A binder for the glycine cleavage system H protein of Corynebacterium aurimucosum faced a chemically mixed site. Valine and aromatic side chains, which favor burial, lay among glutamates and an aspartate, whose charges are costly to remove from water. Mutations were tried in a 70-residue minibinder, each variant being built on the best design so far, the current lead. Nothing was measured: all structures and effects on binding were computed.

Target sequence: MANLPSDFSYSEDHEWINATADSVVGSTVRIGITSVATDRLGEVVFAELPAVGDTVEHGETCGEVESTKSVSDLYSPVTGTVTAVNEGVHDDYAVINNDPFGEGWLFEVEVTEAGELMTADEYASANGVD

Starting binder sequence: SEEEEKEALEMIEELLEMLEKVEDEKEFERIFKILIRFIIANGGKFPEQMDKAIKLRKEFMKKLKELKNQ

Co-folded model of the target and the binder:
């Protein structure tokens, strides 16, 4: 079963934000990829993340995630400045698979603009995991 | 072909040997990325070598972490 945190927001590119859509702009939030993404990817073996101080734009690539099976682009669900990157992920990429919504967070952004965001229910319905 | 597969394996094994000797984190990650992308491009034909690469990185990161904690 997909265990999608109900207080997160979700993009069509399978990214989550640890805030509701109406509270994201003007906040500093964490970004990661969903369990739907990790189920499709398989075992993550490498991730190339934006750096602290980088600007990211919603809907544009900002890095990549590599599994034993494939290389996938990483998109940002928001526009803003990266304020932190998860060093725990750098230490062991498997946390992305094992705890995608917690310890598997990827980077933190001080948000100036949001892309198109879904609630957990909308995301679950769109991906057939409800 | 058999010839292309043999050449790919030789390259993969050489990169694995390099990873075993590298001590610098930036250099390790550069070689690791090249290796896993090359294995992925070969369509799942080298699962044992992929597993070895993953194990080598886990060991490398563990050693790095231990050195930083001294």
């Amino acid at each position: 079963m997909a265990n999608l945190p109900s207080d997160f927001s979700y993009s069509e590119d399978h990214e989550w934000i640890n805030a509701t859509a109406d509270s994201v702009v003007g906040s500093t939030v964490r970004i990661g990829i969903t369990s739907v993404a990790t189920d499709r990817l398989g075992e993550v073996v490498f991730a190339e993340l934006p750096a602290v101080g980088d600007t990211v734009e919603h809907g544009e690539t900002c890095g990549e995630v590599e599994s034993t099976k494939s290389v996938s682009d990483l998109y940002s669900p928001v526009t803003g400045t990266v304020t932190a990157v998860n060093e725990g992920v750098h230490d062991d990429y498997a946390v992305i698979n094992n705890d995608p919504f917690g310890e598997g967070w990827l980077f933190e952004v001080e948000v100036t603009e949001a892309g198109e965001l879904m609630t957990a229910d909308e995301y679950a319905s769109a991906n057939g995991v409800d | 072909s058999e010839e292309e597969e043999k050449e790919a394996l030789e390259m993969i094994e050489e990169l694995l040997e390099m990873l075993e000797k590298v001590e610098d984190e930036k250099e390790f990650e550069r070689i690791f990325k090249i290796l896993i992308r090359f294995i992925i491009a070969n369509g799942g034909k080298f699962p044992e070598q992929m597993d070895k690469a993953i194990k080598l990185r886990k060991e490398f990161m563990k050693k790095l972490k231990e050195l930083k904690n001294q």

In the starting model, binder helix 2 crossed the target strands bearing V45, F46, E48, E64 and E66. Helix 3 reached the target's helical residues H90, D91 and Y93, and both helices touched the target loop spanning T68 to S70.

## Variant 1: R57E/K65R

R57E/K65R was predicted to weaken binding greatly. On binder helix 3, R57 had hydrogen-bonded to the backbone of target H90 and rested against Y93, while K65 had paired with target D91. The variant could not be placed reliably. Glutamate cannot donate arginine's hydrogen bond, a plausible cause, although the mutations were not separated.

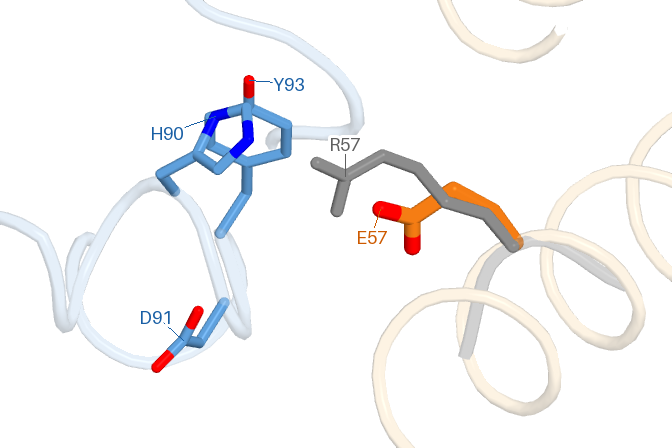
R57E laid onto the earlier pose near target H90, D91 and Y93, with the old side chain gray, the new one orange and target residues blue. Dashes in these pictures mark polar contacts in a single prediction; some don't hold up in repeat predictions, and the text doesn't count them.

## Variant 2: E25A

As for E25A, the binder ended up with worse predicted binding. E25, on helix 2, had hydrogen-bonded to target H90, whereas alanine made no lasting contact. The salt bridge from binder K65 to target D91 also disappeared, suggesting that E25 helped steady this edge of the interface.

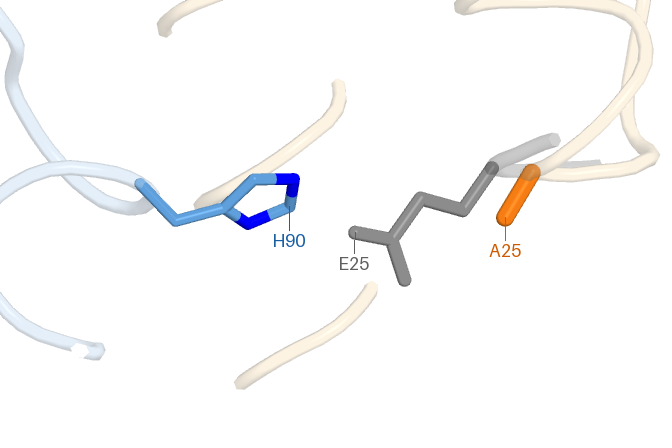
E25A beside target H90.

## Variant 3: R37E/M50A

R37E/M50A left the modelled hold on the target looser than that of the current lead. Binder R37 had formed salt bridges with target E64 and E66; glutamate still touched E66 but brought a like charge close to both. Binder A50 kept methionine's contact with target T68, while nearby binder residues F32 and K33 changed partners. Repulsion seemed the likelier cause, though neither mutation was tested alone.

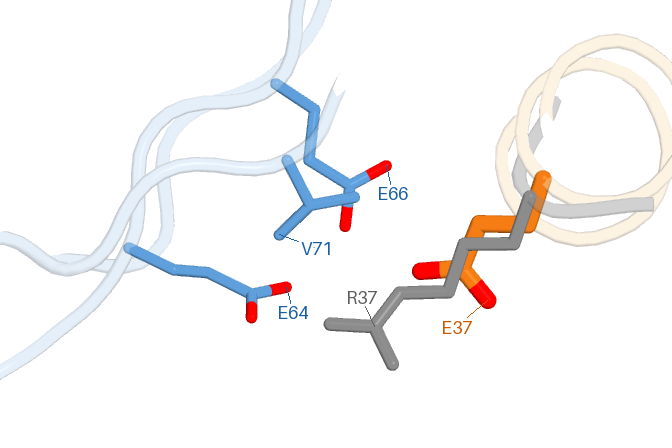
R37E with target E64, E66 and V71.

## Variant 4: F46Y

F46Y, when placed in the current lead, left predicted binding about where it was. The binder's own F46 sat in a loop, and neither it nor tyrosine engaged the target steadily. Elsewhere, binder I40 gained contact with target K69, and binder K65 lost its bridge to D91. The mutation was not kept.

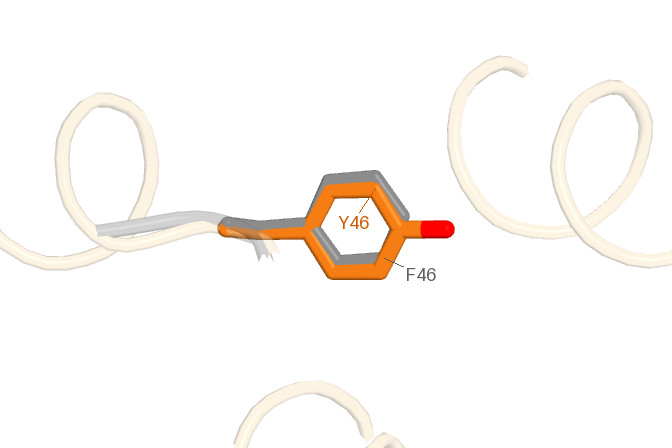
Binder mutation F46Y, with no target residue close enough to draw.

## Variant 5: I40S/M61H

Evaluation of I40S/M61H gave a far looser predicted binder than the current lead. I40 on helix 2 had lain against target S70, and M61 on helix 3 against target H90. No dependable arrangement of the complex emerged. Making both side chains more polar may have undone their packing, but the share of each was unresolved.

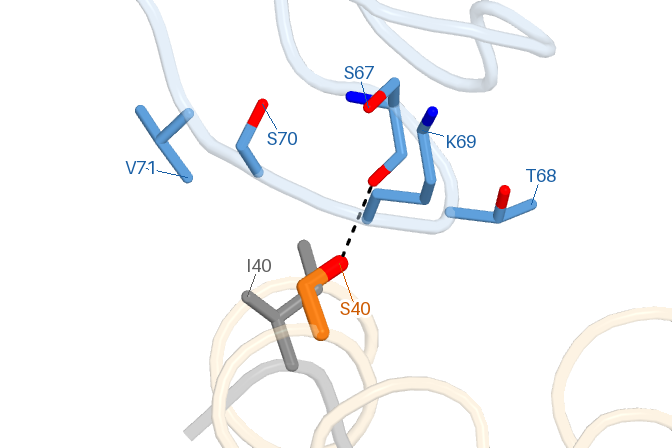
I40S beside target S67, T68, K69, S70 and V71.

## Variant 6: E29M

E29M weakened computed binding. On binder helix 2, E29 had only grazed target F46, H90 and Y93. Methionine can suit such aromatic surroundings, yet the binder's position became uncertain, a result that the faint original contacts did not explain.

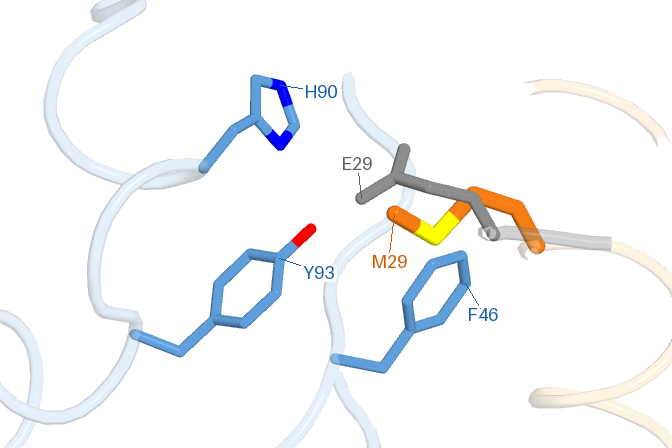
E29M near target F46, H90 and Y93.

## Variant 7: E29L

With E29L, the binder was predicted to bind worse. Leucine offered the same target rings a branched hydrocarbon, and again no trustworthy placement resulted. Since differently shaped nonpolar residues both lost ground, the missing carboxylate may have mattered more than shape.

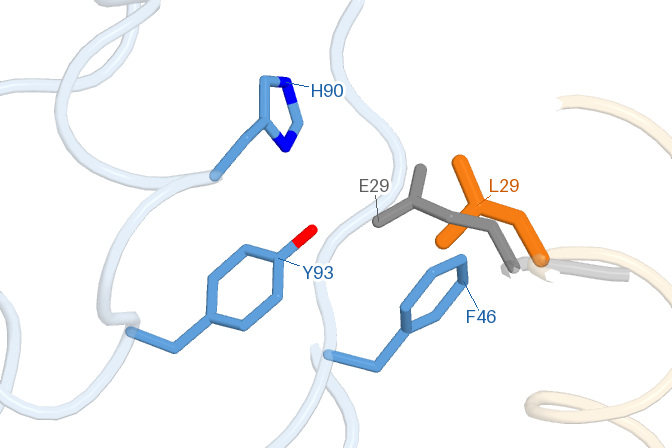
E29L near target F46, H90 and Y93.

## Variant 8: E29L/Q49E

E29L/Q49E left the binder's predicted grip looser than that of the current lead. Q49, on helix 3, had made no persistent target contact, and the variant's own contacts could not be assigned. An acid added there restored the net charge but evidently did not compensate for replacing binder E29.

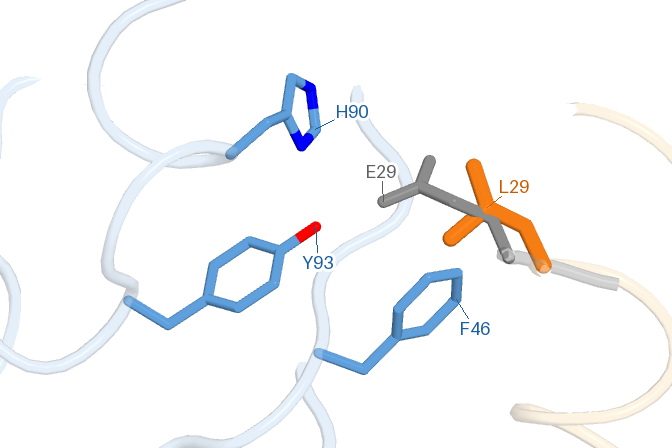
The E29L mutation of this variant, with target F46, H90 and Y93.

## Variant 9: R57L

Placed in the current lead, R57L shifted predicted binding very unfavorably, and the complex had no well-defined geometry. Leucine could in principle lean on target Y93, but it lacks arginine's reach and cannot hydrogen-bond to the H90 backbone. This single mutation isolated the importance of binder R57 and suggested that nonpolar bulk was insufficient there.

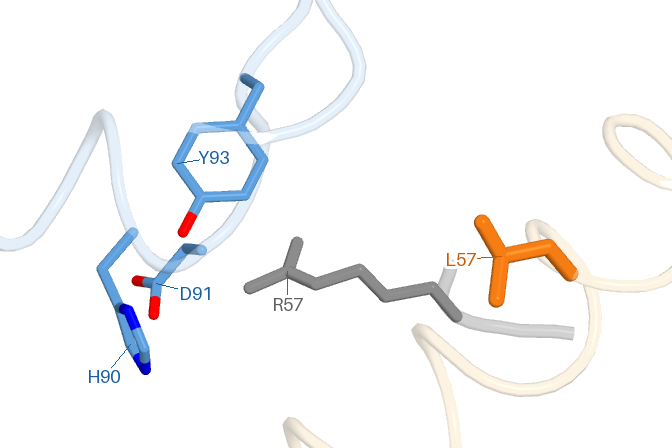
R57L laid onto the earlier pose, with target H90, D91 and Y93.

## Variant 10: E29Q

When E29Q was evaluated, the result was a looser predicted binder. Glutamine preserved glutamate's size without its charge and only brushed target F46. Binder R37 gained contact with target V71, but binder E25 lost its hydrogen bond to H90. A penalty for so conservative a change pointed to a role for negative charge at position 29.

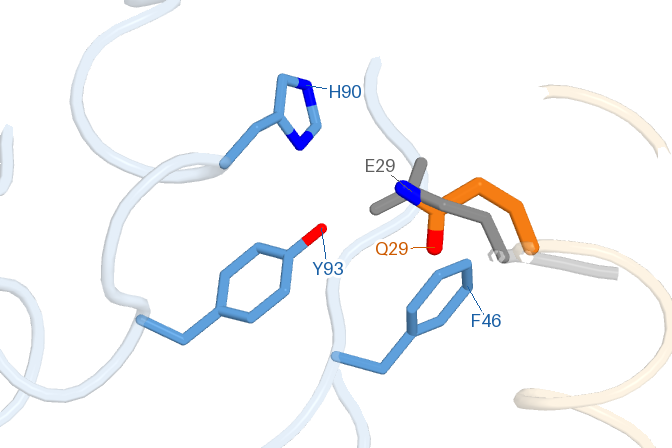
E29Q near target F46, H90 and Y93.

## Variant 11: K33R/R37K/K68R

K33R/R37K/K68R strengthened predicted binding, and this variant became the current lead. On helix 2, K33 had lain against target F46 and paired with E48 and E64. Arginine retained those interactions, added packing against E48 and extended the salt bridges to E66, as its broad guanidinium group is well suited to do. Binder K37 preserved the bridges to target E64 and E66 and also met V71, while R68 on helix 3 just reached target D91.

Binder E29 and I40 also settled against target F46 and K69, respectively. Fuller engagement of the glutamate cluster was a reasonable explanation, but no single mutation could be credited.

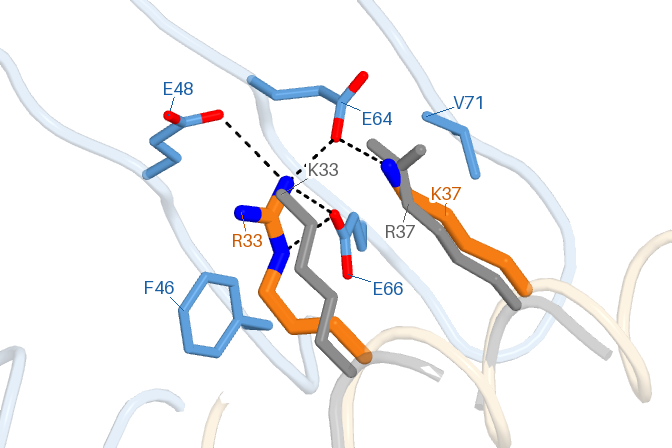
K33R and R37K with target F46, E48, E64, E66 and V71.

## Variant 12: K65G

As for K65G, modelled binding ended up worse than in the new lead. Glycine removed the salt bridge from binder K65 to target D91 and supplied no contact in return. Because glycine also favors flexibility, the cost may have come from a less stable helix 3, the lost charge pair, or both.

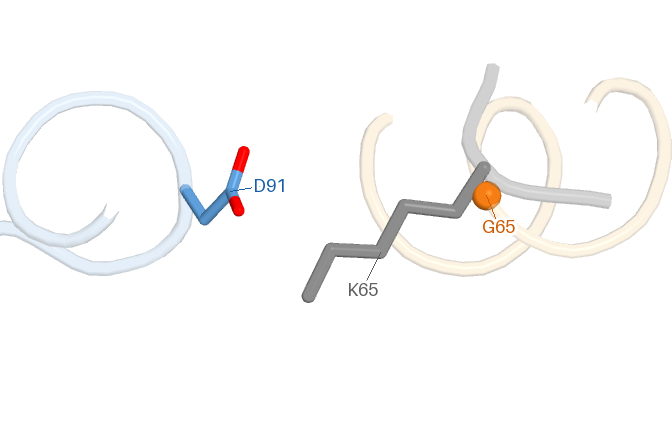
K65G beside target D91.

## Variant 13: K52E

K52E loosened the computed hold on the target. Neither lysine nor glutamate at this helix 3 position touched the target consistently, so contacts did not account for the loss. Longer-range repulsion from the acidic target was one possibility.

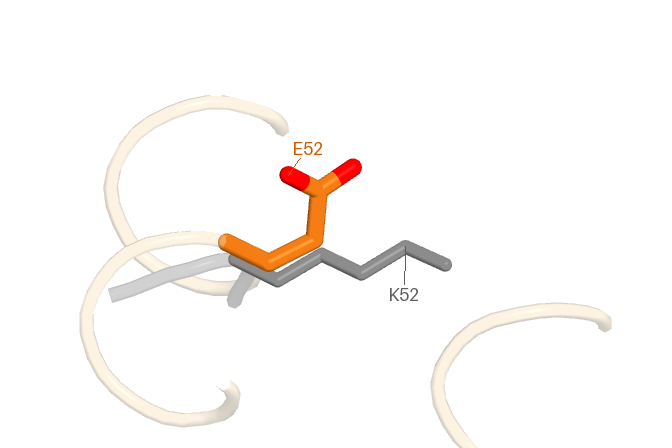
K52E, with no target residue close enough to draw.

## Variant 14: I54H/R57I

I54H/R57I, introduced into the current lead, shifted predicted binding sharply for the worse and left the binding mode unresolved. Binder I54 had covered target V45, a nonpolar partner less suited to histidine. Isoleucine at 57 could not maintain the hydrogen bond to the target H90 backbone. That loss might have sufficed, given R57L, so the effect of I54H remained unknown.

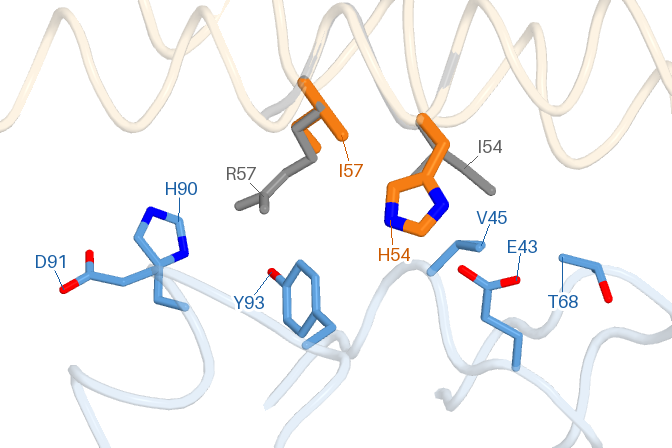
I54H and R57I laid onto the earlier pose, with target E43, V45, T68, H90, D91 and Y93.

## Variant 15: V22I/E66A

Evaluation of V22I/E66A yielded a tighter predicted binder, and both mutations were carried forward. Neither binder position, 22 in a loop or 66 on helix 3, had a stable target contact before or after, so the interface offered no explanation. Better internal packing or reduced negative charge might have contributed.

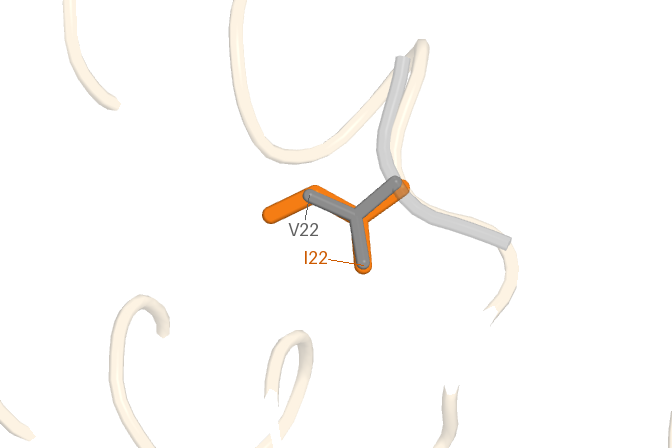
V22I, with no target residue close enough to draw.

## Variant 16: E29D

E29D was predicted to strengthen binding and joined the current lead. Aspartate lay against target F46 as glutamate had, and the gain came despite loss of the bridge between binder K65 and target D91. The contacts did not reveal why the shorter side chain helped. Unlike methionine, leucine and glutamine, tried in an earlier lead, it kept the charge, consistent with a preference for an acid here.

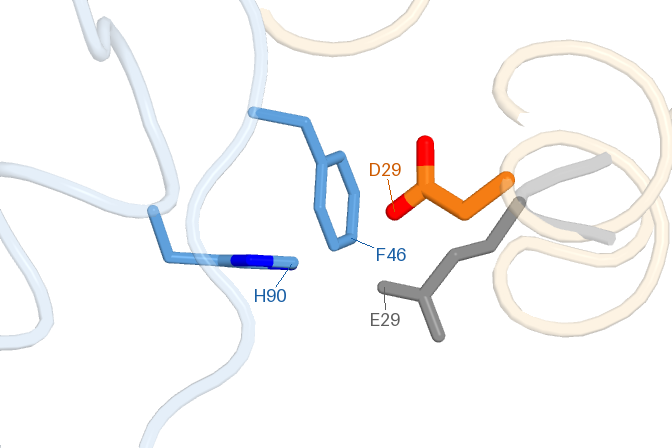
E29D with target F46 and H90.

## Variant 17: R33N/K37T/R57I

With R33N/K37T/R57I, predicted binding ended up far worse, and the binder could not be positioned with confidence. Short neutral residues replaced the helix 2 cations that had engaged target E48, E64 and E66, while helix 3 lost the arginine facing H90 and Y93. Since replacing R57 alone had been very damaging, the cost of the other mutations could not be judged.

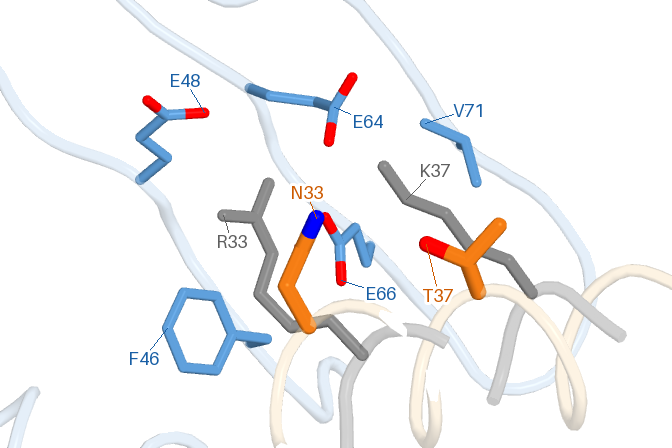
R33N and K37T laid onto the earlier pose, with target F46, E48, E64, E66 and V71.

## Variant 18: I40N

I40N left the predicted hold far looser than that of the current lead. Binder I40 had nestled against target K69 and S70; asparagine instead hydrogen-bonded to the backbone of S67. Binder F32 and K37 also lost contact with target V45 and V71, respectively. The new bond apparently could not repay the packing lost along helix 2.

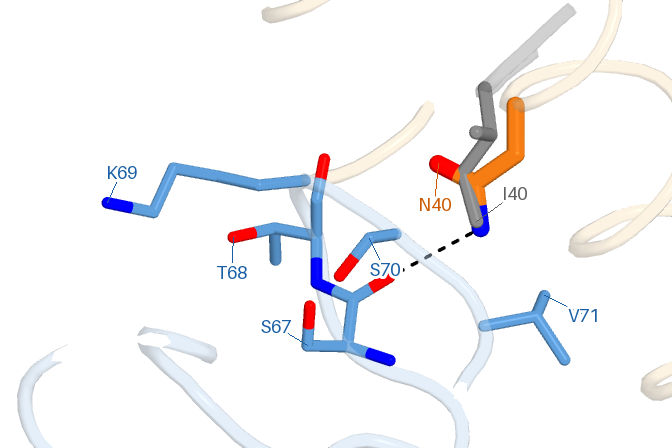
I40N beside target S67, T68, K69, S70 and V71.

## The resulting design and the demands of the site

The best design was variant 16, which carried V22I/E29D/K33R/R37K/E66A/K68R. Its interface was modelled with confidence, and it was predicted to bind far better than the starting binder.

Final binder sequence: SEEEEKEALEMIEELLEMLEKIEDEKEFDRIFRILIKFIIANGGKFPEQMDKAIKLRKEFMKKLKALRNQ

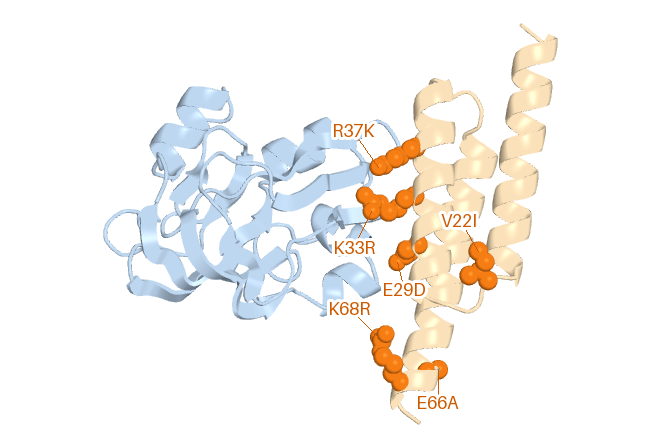
The final complex, with the target pale blue, the binder pale orange and side chains that differ from the start as orange spheres.

The predictions favored cations facing the target's E48, E64 and E66, with arginine at binder position 33 and lysine at 37 the best pairing tried. They strongly favored arginine at 57, against the target's H90 backbone and Y93, and nonpolar isoleucine at 40, against its K69 and S70. Although the target was acidic, acids were preferred at binder position 25, where glutamate hydrogen-bonded to H90, and at 29, where aspartate did best beside target F46.

Binder F32, I36 and I54 covered target V45, with F32 also meeting F46, while M50 met T68 and M61 met H90; none of these nonpolar binder residues was tested alone. Target D91 finally paired with binder R68 in place of K65, suggesting some latitude in which cation served it.

The predictions argued against replacing R57, making position 40 polar, removing the acid at 25 or 29, and placing glycine at 65 or glutamate at 52. Less directly, they disfavored an acid at 37, opposite the glutamate cluster. Overall, they favored conservative refinements of side-chain length and shape that preserved each contact's charge or nonpolar character.